Mutations in a nanobody designed against a cobalamin biosynthesis protein

Target, a cobalamin biosynthesis protein from Nostocales: MVIKKLWVGIGCQKGISQQLINLVIKKVFQENQLIYHEIAGIATIDKKASEIGLLEFCNLEKLPLKTFSAELLNNVFVPNPNNTITKLVGTSSVAEASAILAASEITSKEIMLLVPKQIFRLPEAPATITVAVAKSENLIF

Starting nanobody (VHH): QVQLVESGGGLVQPGRSLRLSCAASGYNIRYLGMAWYRQAPGKQRELVASIGADGSAKYADSVKGRFTISRDNGKNTVYLQMNSLKPEDTAVYYCNVRGGKYWGQGTQVTVSS

In silico complex, binder last:
């Protein structure tokens, strides 16, 4: 049984391609020894709900896209990777805040920020994509 | 589905105390700022107290020194300890995440002799 427990938070500039999103996520997973099949879904800010490259990626990979309002994201406290401190990041880290929110389950269990914000720049264009990965614990409902 | 269930309200005499509880589901409140609001008849809902995930608390001037907001992340629950209650505290009390759109039924607090 494959457990889907990783939420990938994405912050991106307008016009980011599906191919770049795919490349960056696979690079992040490779570098952090994460298992691609454990991705539960993609998270971002609600204004990116119509970003074509992101929609194409989610459709091709058969992953749900969860979006959150800027107002809600501004109230998310993000833990450091070893869960010793949490900080309010606001919309300055959509990737981290949205990953934490999406990884939040119907439970009080702690969420792990496995990969804090990673920033990637397109080689051919002045565009950036940010990626963060959060893990939900196994939960008993 | 986000769900917020407030409880602990009732009818009490002025000067008495009540403790409200807010059980949340659908959100892991450990990572969210939470707040209590109240709405008296004919008035808009107003912020009463808020608490960050770091434990930092803020209060409306009308309740400072009398009310204490707290959280129990293990129970996914937020509390409002209300001491020295006054008739003007009479309202339906609601909890919510900061920035949340979904509201529970609230819990009625009535302070009267």
């Amino acid at each position: 049984m494959v457990i889907k427990k990783l939420w990938v938070g994405i912050g991106c500039q307008k016009g980011i391609s599906q191919q770049l999103i795919n490349l960056v996520i696979k690079k992040v997973f490779q570098e952090n020894q994460l298992i691609y099949h454990e991705i539960a879904g993609i998270a971002t800010i609600d204004k990116k709900a119509s970003e074509i490259g992101l929609l194409e990626f989610c459709n091709l990979e058969k992953l749900p896209l969860k979006t959150f309002s800027a107002e809600l994201l501004n109230n998310v406290f993000v833990p450091n990777p070893n869960n010793t401190i949490t900080k309010l990041v606001g919309t300055s880290s959509v990737a981290e805040a949205s990953a934490i929110l999406a990884a939040s389950e119907i439970t009080s269990k702690e969420i792990m920020l496995l990969v804090p914000k990673q920033i990637f720049r397109l080689p051919e264009a002045p565009a950036t994509i940010t990626v963060a990965v959060a893990k939900s614990e196994n939960l008993i409902f | 589905q986000v769900q917020l269930v407030e409880s602990g309200g009732g009818l009490v005499q002025p000067g008495r105390s009540l403790r409200l509880s807010c059980a949340a589901s659908g959100y892991n409140i450990r990572y969210l700022g939470m707040a209590w609001y109240r709405q008296a008849p004919g008035k808009q809902r107003e912020l009463v107290a808020s608490i960050g995930a770091d434990g930092s608390a803020k209060y409306a001037d009308s309740v400072k020194g009398r009310f204490t907001i707290s959280r129990d992340n293990g129970k996914n629950t937020v509390y409002l300890q209300m001491n020295s209650l006054k008739p003007e505290d009479t309202a339906v009390y609601y909890c919510n995440v900061r920035g949340g759109k979904y509201w529970g039924q609230g819990t009625q607090v009535t302070v009267s002799s």

The site comprised two helical stretches of the target, around L72 and L101, a strand bearing F77 and P79, and the loop from T107 to I111. The binder's CDR1 made most of the contacts, with CDR2 against target F77 and CDR3 beside target L72 and N75. Residues were numbered sequentially along each chain, not by an antibody scheme. All structures and changes in binding were computed, and none was measured.

1. The first mutant was N28I+G33P+A53E+G99K. Binder N28 had touched target S104 and S108 and hydrogen-bonded to the K109 backbone, while G33 shared a backbone hydrogen bond with target N75. A53 had rested on target F77, and G99 had grazed target E71, L72 and N75. Predicted affinity fell sharply. No reliable pose emerged, and the loss could not be assigned to any one mutation.

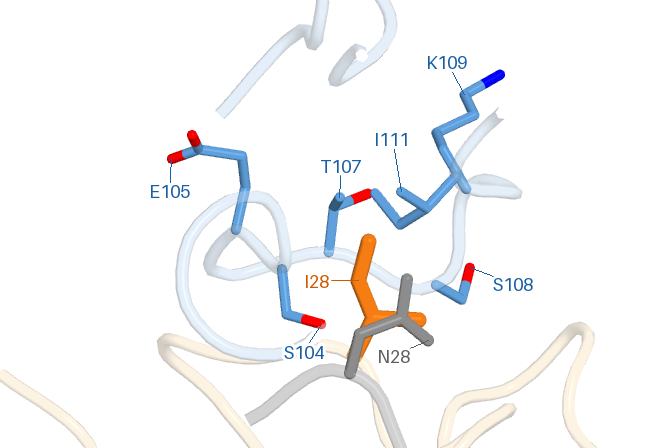
N28I overlaid on the earlier pose near target S104, S108 and K109, with the old side chain gray, the new one orange and target residues blue. In every panel, a dashed line is a polar contact in that particular model; the text follows the consensus of the predictions, so the two can differ.

2. G100T changed a CDR3 glycine that had no steady contact with the target. The calculation strongly disfavored it and could not place the binder with confidence. Threonine allows fewer backbone conformations than glycine, which may have mattered in this sequence background.

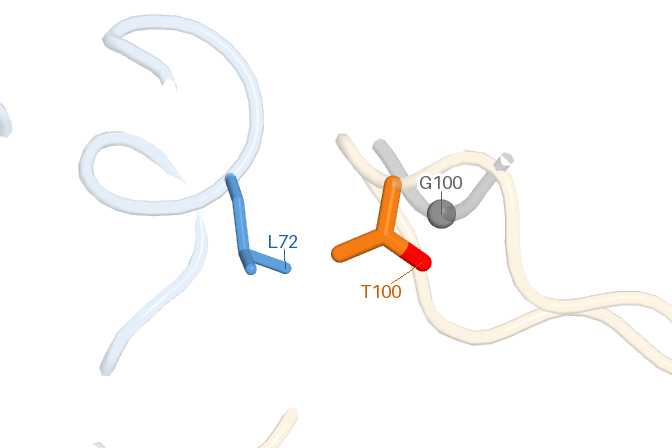
G100T overlaid on the earlier pose, with target L72.

3. N28S+G33P+A53P altered the binder residues that met the target's S104, S108 and K109, its N75 backbone and its F77 ring, respectively. Predicted affinity dropped steeply. With no dependable model of the complex, contacts offered no explanation.

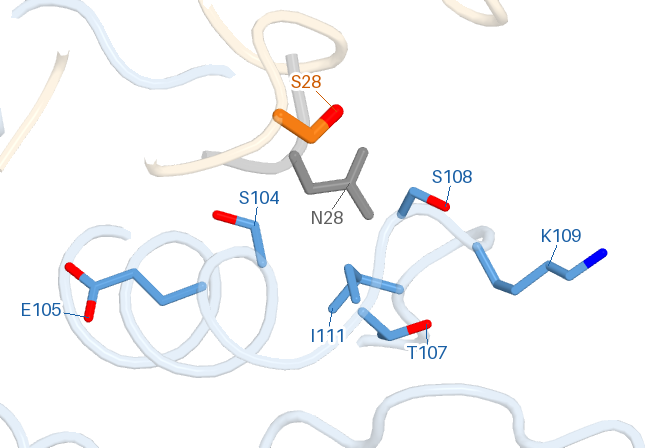
N28S with target S104, S108 and K109.

4. N28S+Y31E+R98K combined the same serine with changes to R98, which lay against target N75, and to Y31. That CDR1 tyrosine had paired its backbone with target F77, touched P79, I100, E110 and I111, and hydrogen-bonded to the I111 backbone. The mutant was heavily disfavored, and its pose was uncertain. A charged glutamate plausibly suited the largely nonpolar pocket poorly, although its effect was not isolated.

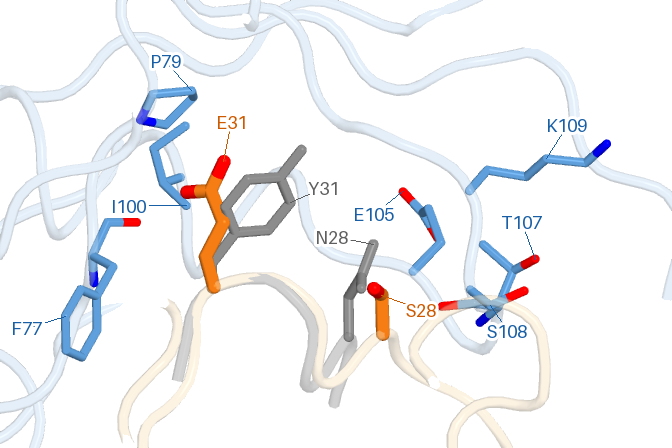
Y31E and N28S overlaid on the earlier pose, with target F77, P79, I100 and S108.

5. G52N added a side chain where CDR2 had only brushed target F77. Predicted affinity fell. N52 packed against F77 and binder N28 gained a backbone hydrogen bond with target S104, but G33 lost its bond with target N75 and Y31 its contact with target E110. Making room for the asparagine may have shifted CDR1.

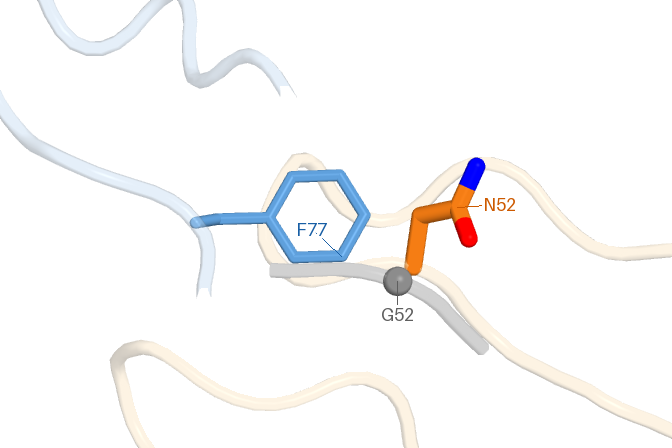
G52N with target F77.

6. Y31F+G52S+R98S changed the pocket tyrosine, the glycine near target F77 and the arginine on target N75. The calculation disfavored the combination. F31 stayed in the pocket and reached target L88 but lacked the hydrogen bond to I111. S52 touched target F77, S98 kept only its backbone bond to target N75, and binder N28 lost target S108 and K109. Removing the tyrosine hydroxyl may have loosened the hold on that target loop.

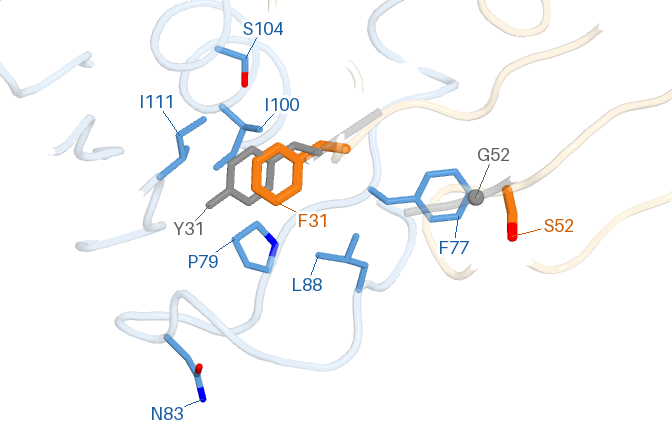
Y31F and G52S with target F77, P79, L88, I100 and I111.

7. N28Q+R30L+L32P+G99R fell mostly within CDR1. N28 had bonded to target K109, R30 had formed a salt bridge with target E110, L32 had lain on target V76 and L101, and G99 had skimmed the helix around L72. A large fall in predicted affinity followed, with no trustworthy pose. Loss of the salt bridge and a proline in place of a packing leucine were both possible causes.

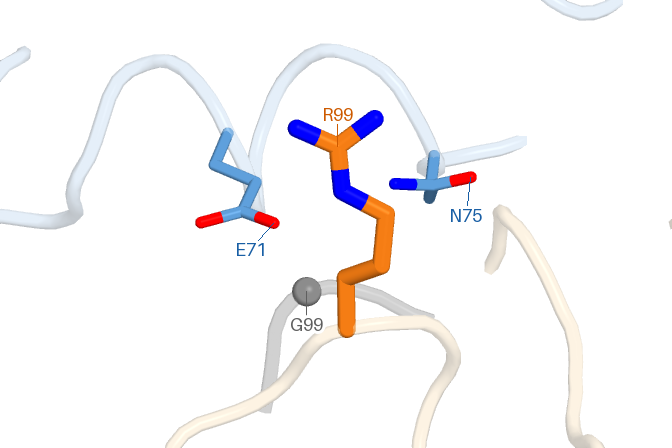
G99R overlaid on the earlier pose, with target E71 and N75.

8. G26S+N28S+G100T+K101S was again made from the starting sequence. Of the replaced residues only N28 had steady contacts, with target S104, S108 and K109. Predicted affinity rose, and this mutant became the working design. T100 packed against target E71 and N75, and S101 hydrogen-bonded to E71 through both backbone and side chain. S28 retained target S104, while S26 grazed E105 and I106. Binder Y27, Y31 and L32 gained packing on target F68, F77 and L72, respectively, although the backbone bonds to N75 were lost. The new CDR3 contacts probably contributed. Since G100T alone had been strongly disfavored, its effect appeared to depend on the accompanying mutations.

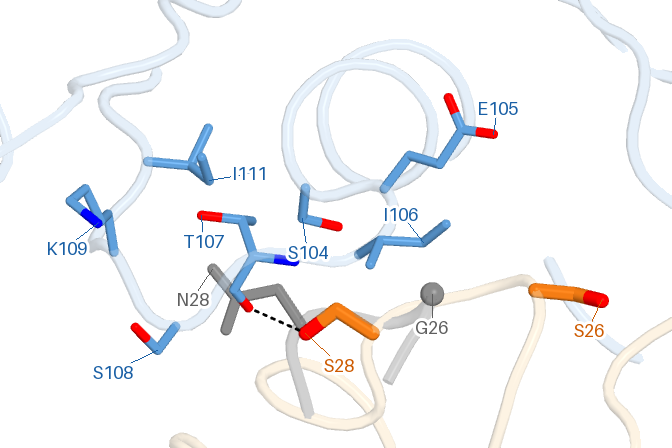
N28S and G26S with target S104, E105, I106 and S108.

9. S26M+R30L+Y31F+L32I reworked CDR1, where S26 lay near target E105, R30 paired with E110, Y31 filled the pocket, and L32 touched L72 and V76. Relative to the working design, predicted affinity declined. M26 and L30 hardly reached the target, and I32 kept only V76. F31 added packing on target L88 and S104 but made no hydrogen bond to I111. The extra nonpolar contact apparently did not repay the losses, which included the salt bridge.

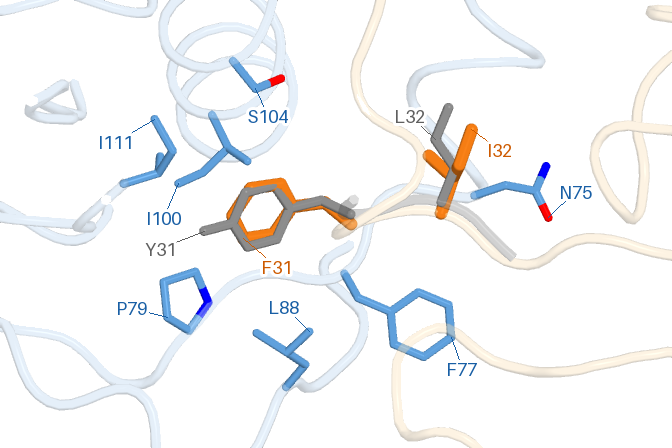
Y31F and L32I with target F77, P79, L88, I100 and I111.

10. R30N+Y31R+S101K replaced the binder's partner for target E110, its pocket tyrosine and the serine bonded to target E71. The calculation disfavored this mutant by a wide margin and gave no reliable pose. Removing side chains that held the target at both CDR1 and CDR3 was the likely reason, though their shares could not be separated.

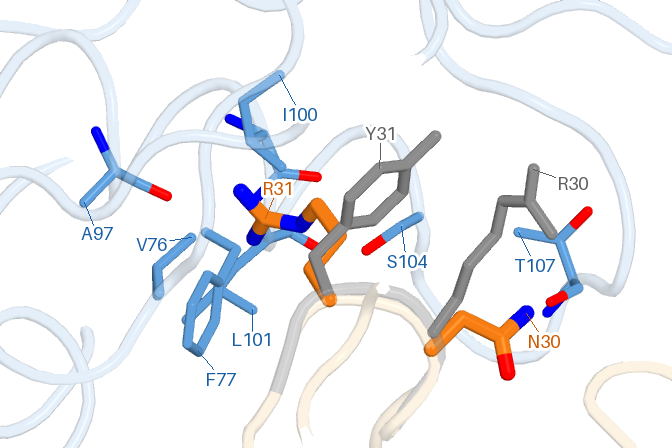
Y31R and R30N overlaid on the earlier pose, with target V76, F77, I100 and L101.

11. A53P+D54L+R98K+G99N affected the edges of the interface. In the working design A53 touched target F77, D54 had no steady partner, and R98 and G99 only brushed target N75. Predicted affinity was essentially unchanged, and the mutations were not kept. P53 stayed on F77, L54 reached target L88, and K98 and N99 remained marginal. Either the added packing was worth little or opposing effects cancelled.

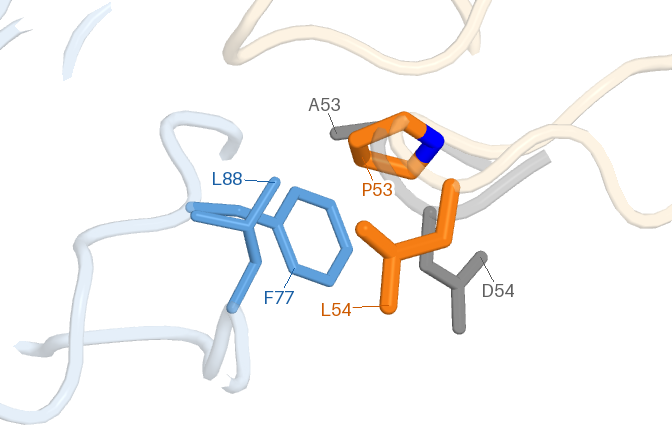
A53P and D54L with target F77 and L88.

12. R98K was then made alone, at a CDR3 position in slight contact with target N75. It was favored by the calculation and entered the working design. The lysine kept the positive charge and touched N75 just as lightly, so the contacts did not explain the gain.

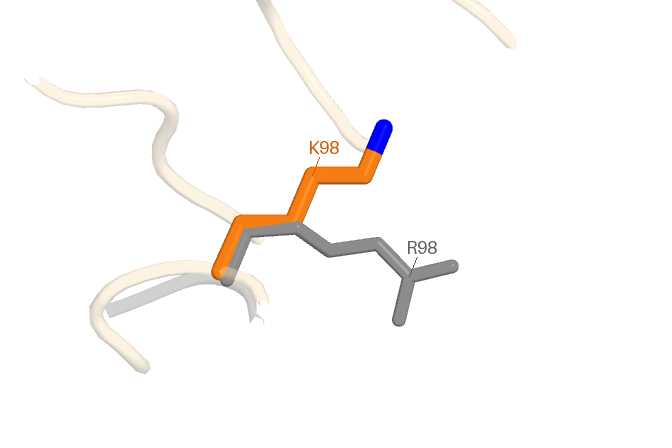
R98K, with no target residue close enough to be drawn.

13. G33P+G52N+A53P changed the small binder residues around target F77. A53 had packed against it, both glycines had grazed it, and G33 also lay near target N75. Predicted affinity increased, and all three mutations were carried forward. P33, N52 and P53 each packed against F77, P33 also met N75, and binder L32 regained target L101. Closer enclosure of the aromatic ring, with loops stiffened by proline, was a plausible cause. All three mutations had appeared in disfavored mutants of the starting design. There G33 had a backbone bond with N75 to lose, whereas here that bond was already gone, which may account for the difference.

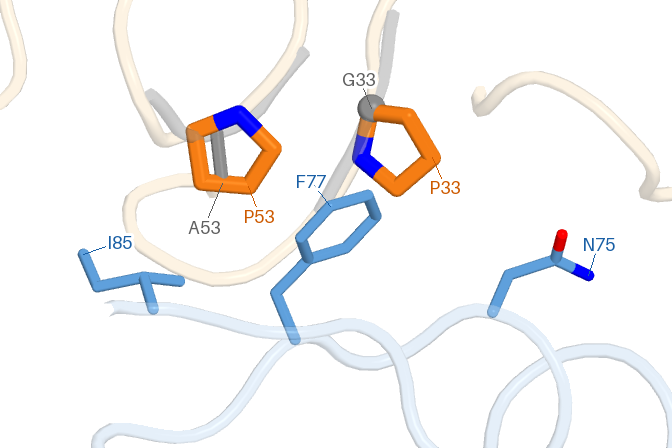
A53P and G33P with target N75, F77 and I85.

14. S28T+R30Y+P53T+K98S spanned all three CDRs. S28 had touched target S104, P53 had lain on F77, and K98 had skimmed N75. R30 by now hydrogen-bonded to the target's S108 backbone and lay along K109 and E110. Predicted affinity fell far below that of the working design. Y30 left that loop for target L88, and binder L32 lost target L101. T28 and S98 made much the same contacts as before, and T53 added L88. Loss of the arginine's hold on the loop was a likely contributor, but was not tested alone.

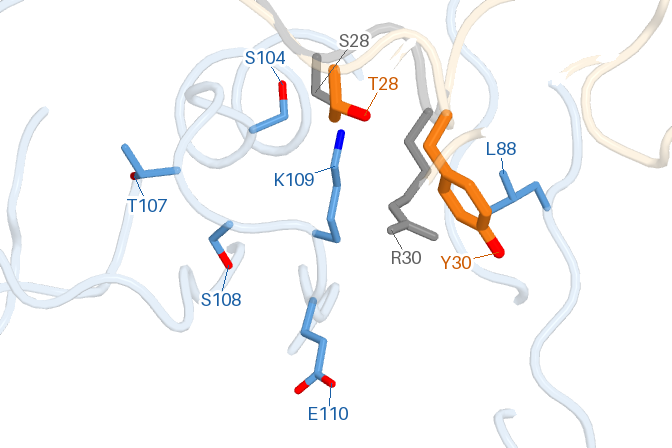
R30Y and S28T with target L88, S104, S108, K109 and E110.

15. Y31S exchanged the ring that lay among target P79, I100 and I111, with its hydrogen bond to I111, for a short polar side chain. The mutant was strongly disfavored by the calculation. S31 preserved the backbone pairing with target F77 but none of the pocket contacts. Binder R30 also lost its packing on target E110, while S28 gained I106. This single mutation indicated that backbone pairing was not enough, probably because serine was too short to fill the pocket or reach I111.

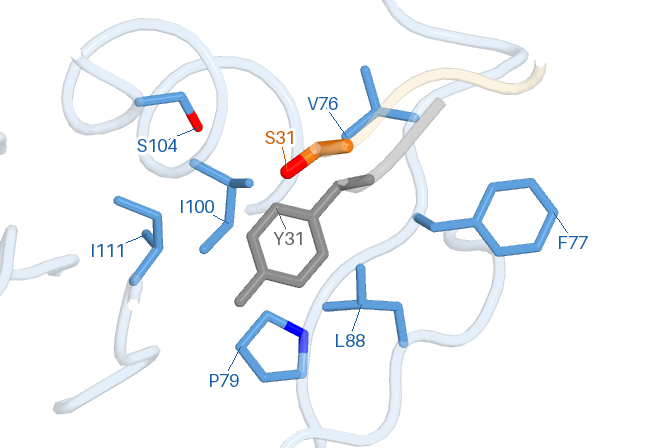
Y31S with target F77, P79, I100 and I111.

The best design overall was mutant 13, which carried G26S+N28S+G33P+G52N+A53P+R98K+G100T+K101S. Its predicted affinity was far above that of the start, and its interface was modelled with confidence.

Final sequence: QVQLVESGGGLVQPGRSLRLSCAASSYSIRYLPMAWYRQAPGKQRELVASINPDGSAKYADSVKGRFTISRDNGKNTVYLQMNSLKPEDTAVYYCNVKGTSYWGQGTQVTVSS

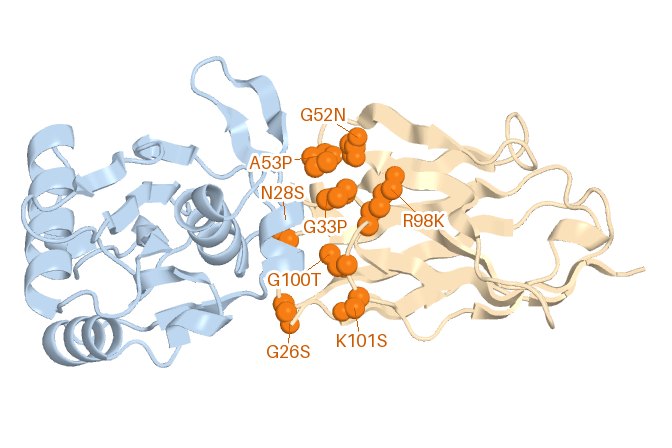
The final complex, with the target pale blue, the binder pale orange and the side chains that differ from the start as orange spheres.

The predictions favored a binder centered on Y31, with its ring among target P79, I100 and I111, its hydroxyl bonded to the I111 backbone and its own backbone paired with F77. Beside it they favored a long, basic R30 along the target's S108 to E110 loop and a nonpolar L32 on target L72, V76 and L101. Every mutant that altered one of these three residues was disfavored, even those with phenylalanine at 31, although only Y31 was changed alone.

Around this core, the calculation favored compact side chains enclosing target F77 (P33, N52 and P53) and small hydroxyl-bearing ones at target E71 (T100 and S101). Binder V2, Y27 and Y102 completed the cover of target L72, and lysine was preferred to arginine at 98 for no evident reason. The predictions argued against small or charged residues at 31 and against trading polar contacts with the target loop for packing on L88, which never accompanied a gain. The changes at F77 and E71 were favored as groups and in particular backgrounds, so a mutation disfavored in one setting could still belong to a better design.